# Fitting a nanobody to an acidic, partly nonpolar site

This site on a plasmid stabilization protein from Rhodospirillales posed a mixed chemical problem. Along a helix and a neighbouring strand, aspartates and glutamates lay beside leucines and valines. A binder had to cover nonpolar surface while leaving the charged groups access to water or polar partners. All structures and binding outcomes here were computed, not measured.

Target sequence: MKQLSAMPRADATRLLDRLEEIALAPEVQHPNVLPLVGTPGSFRVRQGDWRAVFSIEEGDVVVERVAHRREVYR

Starting nanobody: EVQLVESGGGLVQPGGSLTLSCAASGFDFSFYAMAWYRQAPGKKRELVAGITRSLTTLYMDSVKGRFTISRDNAKNSVYLQMNSLRAEDTAVYYCARKPIRRAGSNPPKKSWGQGTLVTVSS

Residues are numbered sequentially along each chain, without an antibody numbering scheme. Initially, the nanobody's CDR1 and CDR2 loops faced the target helix around Glu20 and Leu24, while CDR3 ran along the target strand at Val61 and Val63. Each candidate was made from the running best.

## 1. A103E

A103E, in CDR3, scored level with the starting design and was not kept. Glutamate preserved the backbone hydrogen bond to target Val63 and the packing against Glu64. It also brought a like charge near Glu64, at no evident net cost.

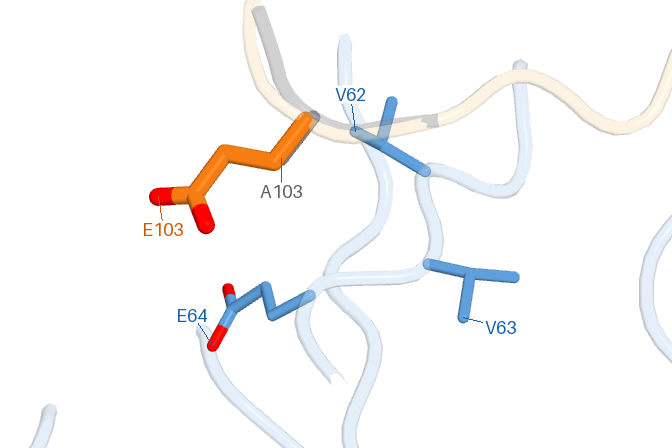
A103E beside target Val62, Val63 and Glu64, with the old side chain gray, the new one orange and target residues blue. In every panel, a dashed line is a polar contact in that particular model; some don't hold up in repeat predictions, and the text doesn't count them.

## 2. A33P

The CDR1 mutation A33P scored above the starting design and became the running best. Alanine had touched target Glu20 and Leu24, whereas proline touched only Glu20. The contacts did not explain the gain, though proline's ring may have steadied the loop.

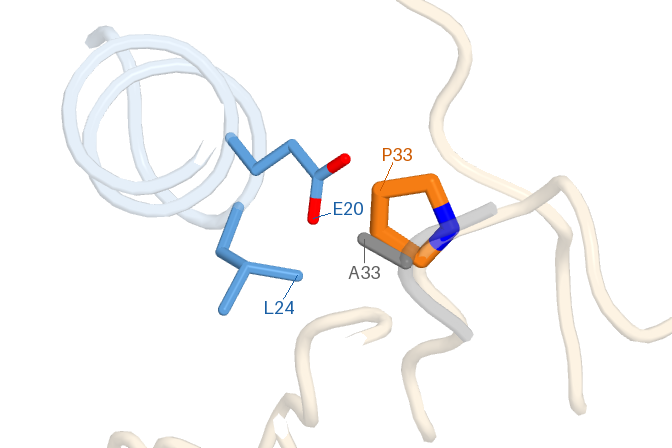
A33P with target Glu20 and Leu24.

## 3. P107V

With P107V in CDR3, the candidate scored below the running best. Proline had only grazed target Asp60, and valine found no lasting partner. So little contact was at stake that altered loop shape seemed a likelier cause.

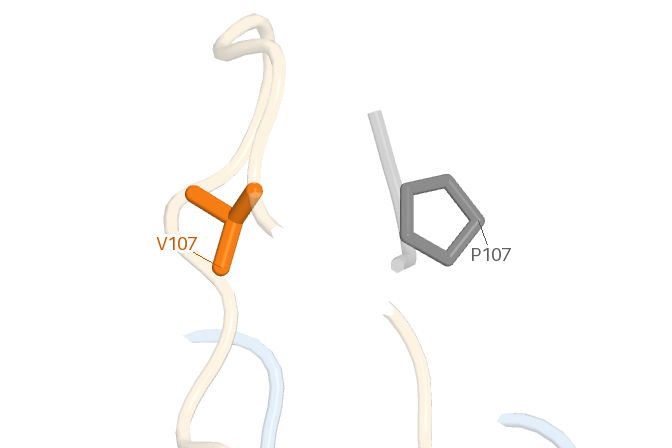
P107V, with the old binder overlaid on the new pose and no target residue near enough to draw.

## 4. R101Y

R101Y, in CDR3, scored about even with the running best and was set aside. Tyrosine gave up arginine's salt bridges to target Glu57 and Asp60, but lay against Asp60 and Val62 and retained the backbone hydrogen bonds to Val61 and Val63. Backbone pairing apparently mattered more here than charge.

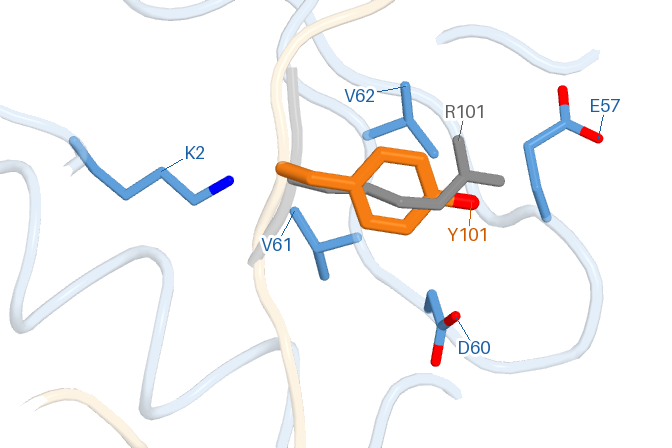
R101Y near target Glu57, Asp60, Val61 and Val62.

## 5. I100Q

The CDR3 mutation I100Q scored far below the running best. Isoleucine had nestled against target Leu19, Glu20 and Val61, between helix and strand. With glutamine, the binder could not be placed reliably, perhaps because this largely nonpolar spot could not satisfy an amide's hydrogen bonds.

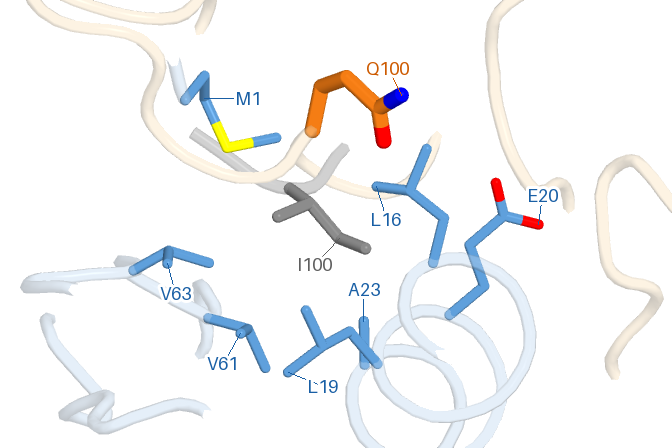
I100Q overlaid on the earlier pose, among target Leu16, Leu19, Glu20 and Val61.

## 6. P33E/G50R/R53Y

Spanning CDR1 and CDR2, P33E/G50R/R53Y scored far below the running best. Binder Pro33 had rested on target Glu20, binder Arg53 had formed a salt bridge with it, and binder Gly50 had brushed target Leu24. No dependable complex emerged, and no single mutation could be blamed.

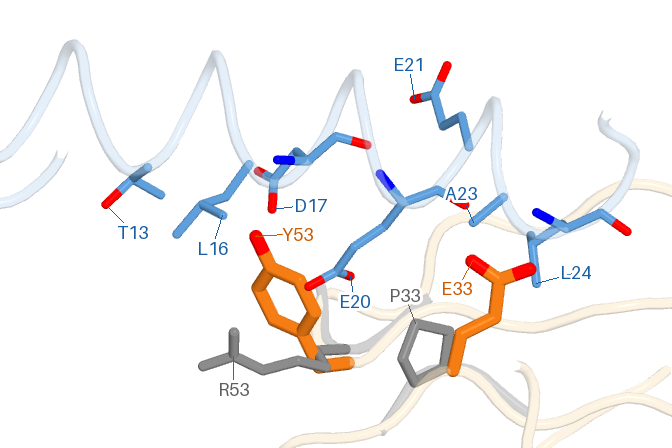
R53Y and P33E overlaid on the earlier pose, near target Asp17, Glu20 and Leu24.

## 7. G50E

G50E alone, in CDR2, also scored far below the running best. Glycine had sat just within reach of target Leu24, and glutamate left the binding geometry uncertain. There was probably little room for a long, charged side chain, which would also fit the preceding candidate.

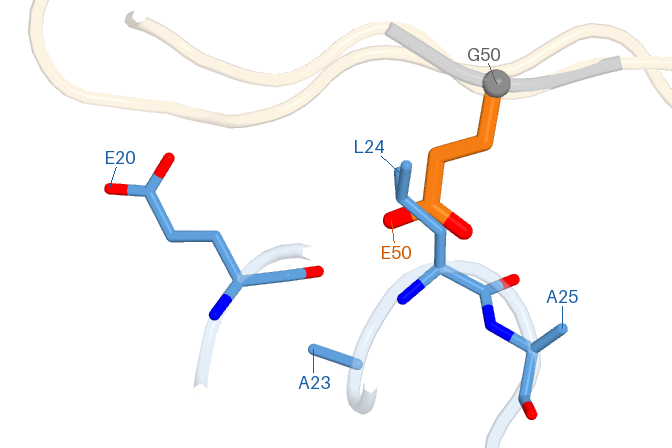
G50E overlaid on the earlier pose, near target Glu20, Ala23, Leu24 and Ala25.

## 8. I100V

I100V, in CDR3, scored far above the running best and was carried forward with A33P. Valine, one carbon smaller, kept the contacts with target Leu19, Glu20 and Val61. Nearby, binder Lys98 reached target Ala23, while binder Pro99 gained contact with target Asp60 and a backbone hydrogen bond to Val61. A smaller but still nonpolar side chain may have let the loop settle closer.

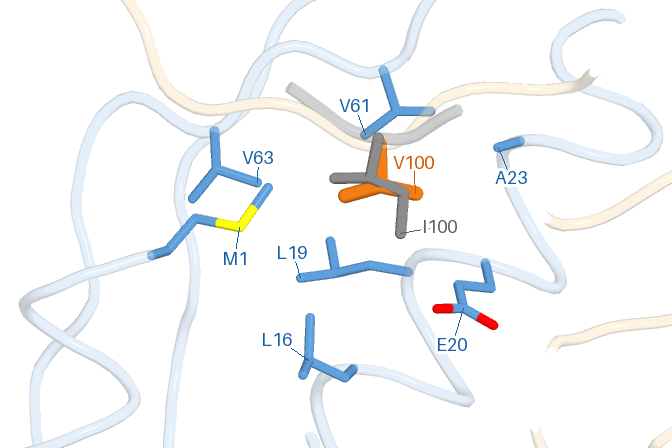
I100V among target Leu19, Glu20, Ala23 and Val61.

## 9. A103P

The candidate carrying A103P in CDR3 scored below the running best. Proline leaned on target Val62, Val63 and Glu64, but the backbone hydrogen bond to Val63 disappeared. Proline has no backbone NH to donate, which plausibly explained why it hurt where glutamate had been tolerated.

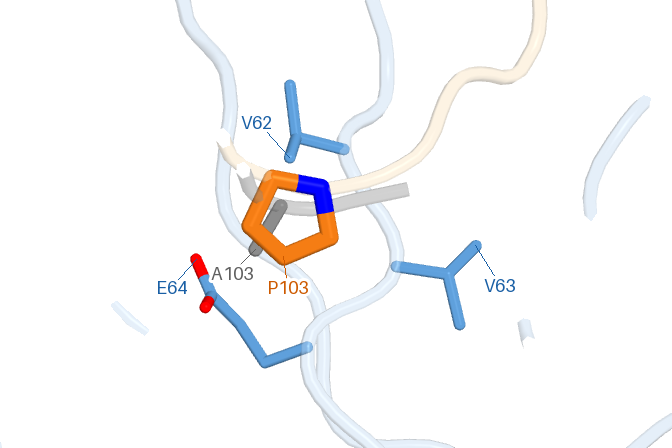
A103P beside target Val62, Val63 and Glu64.

## 10. R102F

R102F, in CDR3, scored below the running best. Arginine had skimmed target Met1, Val62 and Val63, whereas phenylalanine packed against Met1, Leu4 and Val63. Binder Lys110 also gained a hydrogen bond to the backbone of target Glu58. These chemically reasonable contacts did not account for the decline.

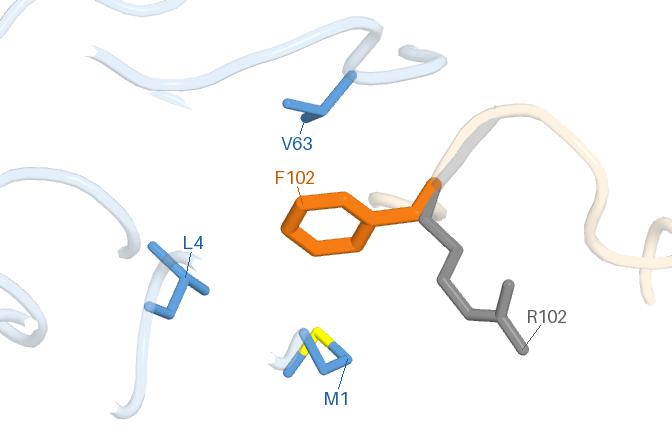
R102F with target Met1, Leu4 and Val63.

## 11. S54L

In CDR2, S54L scored on a par with the running best and was not adopted. Serine's hydrogen bond to target Asp17 gave way to leucine packing on the same residue, apparently an even trade.

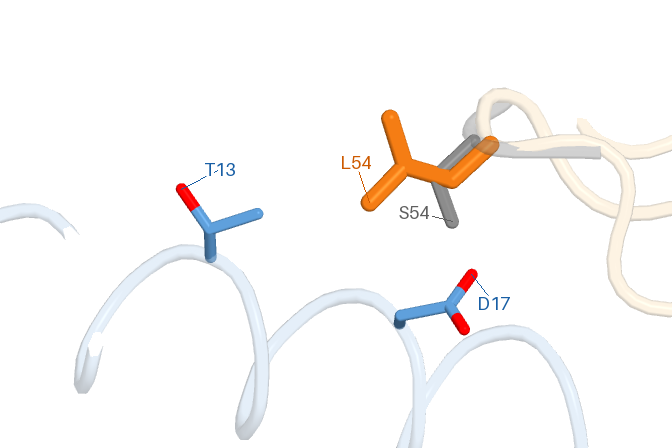
S54L near target Thr13 and Asp17.

## 12. R53T

R53T, also in CDR2, scored about the same as the running best, which stood. Threonine replaced the salt bridge to target Glu20 with a hydrogen bond and kept the backbone bond to it, while binder Thr52 lost touch with target Leu24. A neutral polar partner seemed sufficient for this glutamate.

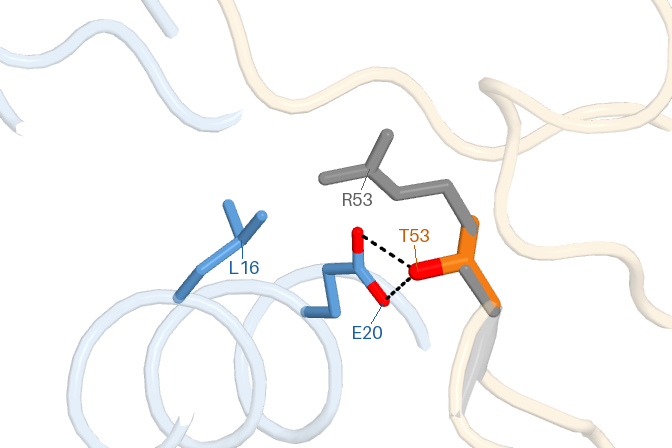
R53T with target Leu16 and Glu20.

## 13. K98W

K98W, at the base of CDR3, scored far below the running best. Lysine had lain against target Ala23 and Leu24, and tryptophan yielded no trustworthy pose. Its rigid rings may not have fitted a space suited to a slender, flexible chain.

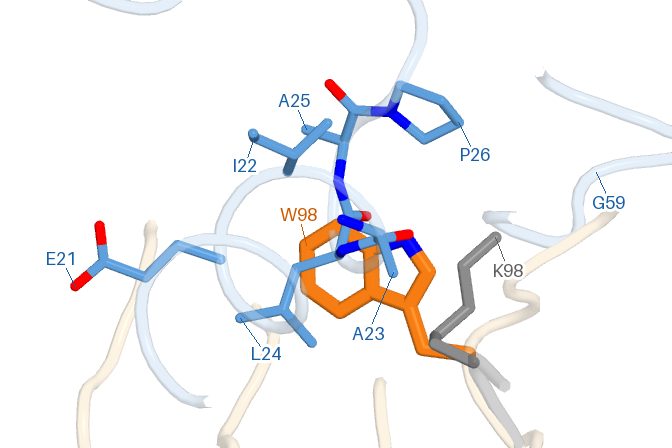
K98W overlaid on the earlier pose, near target Ala23, Leu24 and Gly59.

## 14. P33G/G50D/P99M

With a mutation in each CDR, P33G/G50D/P99M scored far below the running best. Binder Pro33 had contacted target Glu20, binder Gly50 had bordered target Leu24, and binder Pro99 had paired with the backbone of target Val61. The new complex was too uncertain to interpret. Aspartate at position 50 might have acted like glutamate, but removing the prolines could also have loosened the loops.

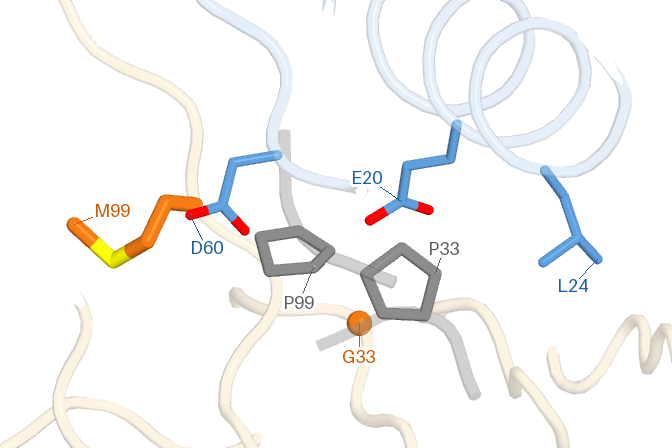
P99M and P33G with target Glu20, Leu24 and Asp60.

## 15. S54L/R102F/P107D

S54L/R102F/P107D, across CDR2 and CDR3, scored above the running best and replaced it. Leucine again traded a hydrogen bond for packing on target Asp17, and phenylalanine covered target Met1, Leu4 and Val63. Binder Asp107 lost proline's faint contact with target Asp60.

Elsewhere, the binder's framework Tyr37 gained hydrogen bonds to target Glu27 and the Leu24 backbone, while binder Thr52, Leu58 and Pro99 lost some packing. S54L alone had been neutral, R102F alone unfavorable, and P107D was never tested singly, so the gain could be credited only to the combination.

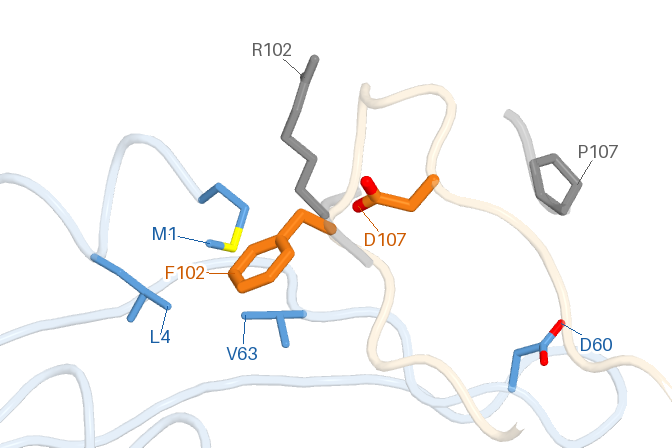
R102F and P107D with target Met1, Leu4, Asp60 and Val63.

## 16. R101L

The CDR3 mutation R101L scored level with the running best and was not retained. Leucine kept the packing and backbone pairing along the target strand but lost the salt bridge to Asp60. Binder Lys110 formed one instead, possibly compensating. As with tyrosine, arginine's charge appeared dispensable.

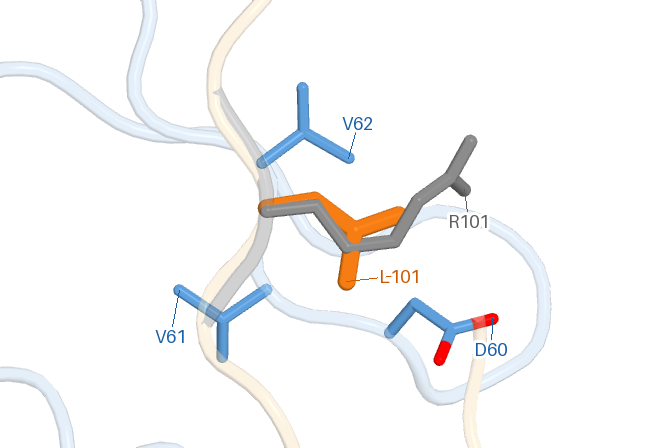
R101L beside target Asp60, Val61 and Val62.

## 17. V100N/A103Y/K109H

V100N/A103Y/K109H, all in CDR3, scored far below the running best. Where valine had packed against target Leu16, Leu19 and Glu20, asparagine scarcely reached Glu20. Tyrosine met target Leu16 but lost alanine's backbone bond to Val63, and histidine lacked lysine's marginal contact with target Asp60. The binder shifted, and its Tyr37 lost its hydrogen bonds to the target. A polar residue at position 100 echoed I100Q, although its effect was not isolated here.

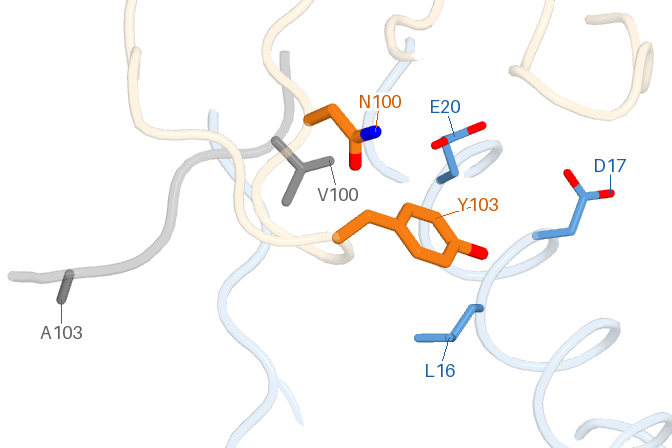
V100N and A103Y near target Leu16, Asp17 and Glu20, with the old binder overlaid on the new pose.

## What this target wants from a binder

The best design overall was candidate 15, carrying A33P/S54L/I100V/R102F/P107D. It scored far above the start, with a confidently predicted interface.

Final sequence: EVQLVESGGGLVQPGGSLTLSCAASGFDFSFYPMAWYRQAPGKKRELVAGITRLLTTLYMDSVKGRFTISRDNAKNSVYLQMNSLRAEDTAVYYCARKPVRFAGSNDPKKSWGQGTLVTVSS

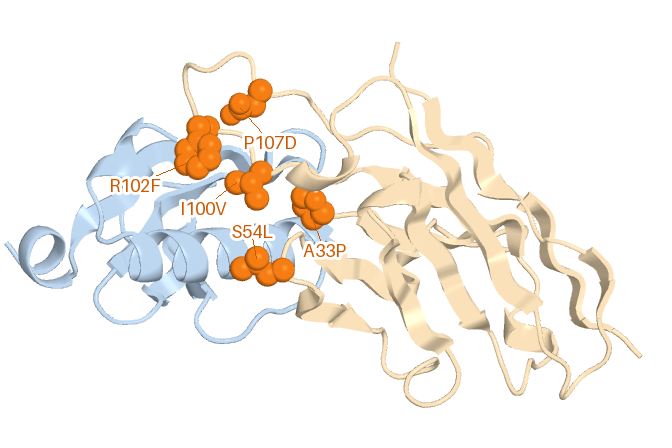
The final complex, with the target pale blue, the binder pale orange and side chains that differ from the start as orange spheres.

The predictions favored a compact nonpolar side chain at binder position 100, valine over isoleucine, against target Leu16, Leu19 and Glu20. Binder positions 101 and 103 carried the backbone pairing with the target strand and tolerated the side chains that preserved it.

Along the target helix, the favored binder had proline at 33, glycine at 50, a slender lysine at 98 and a hydrogen-bond donor at 53, with Tyr37 reaching target Glu27 just beyond. Binder Leu54, Phe102 and Asp107 were favored as a set. Despite the site's acidity, the salt bridges from binder positions 53 and 101 were replaceable.

The predictions argued against a polar amide at binder position 100, a charged side chain at 50, tryptophan at 98, proline at 103 and valine at 107. Overall, predicted binding seemed to depend more on close fit and backbone pairing than on opposite charges.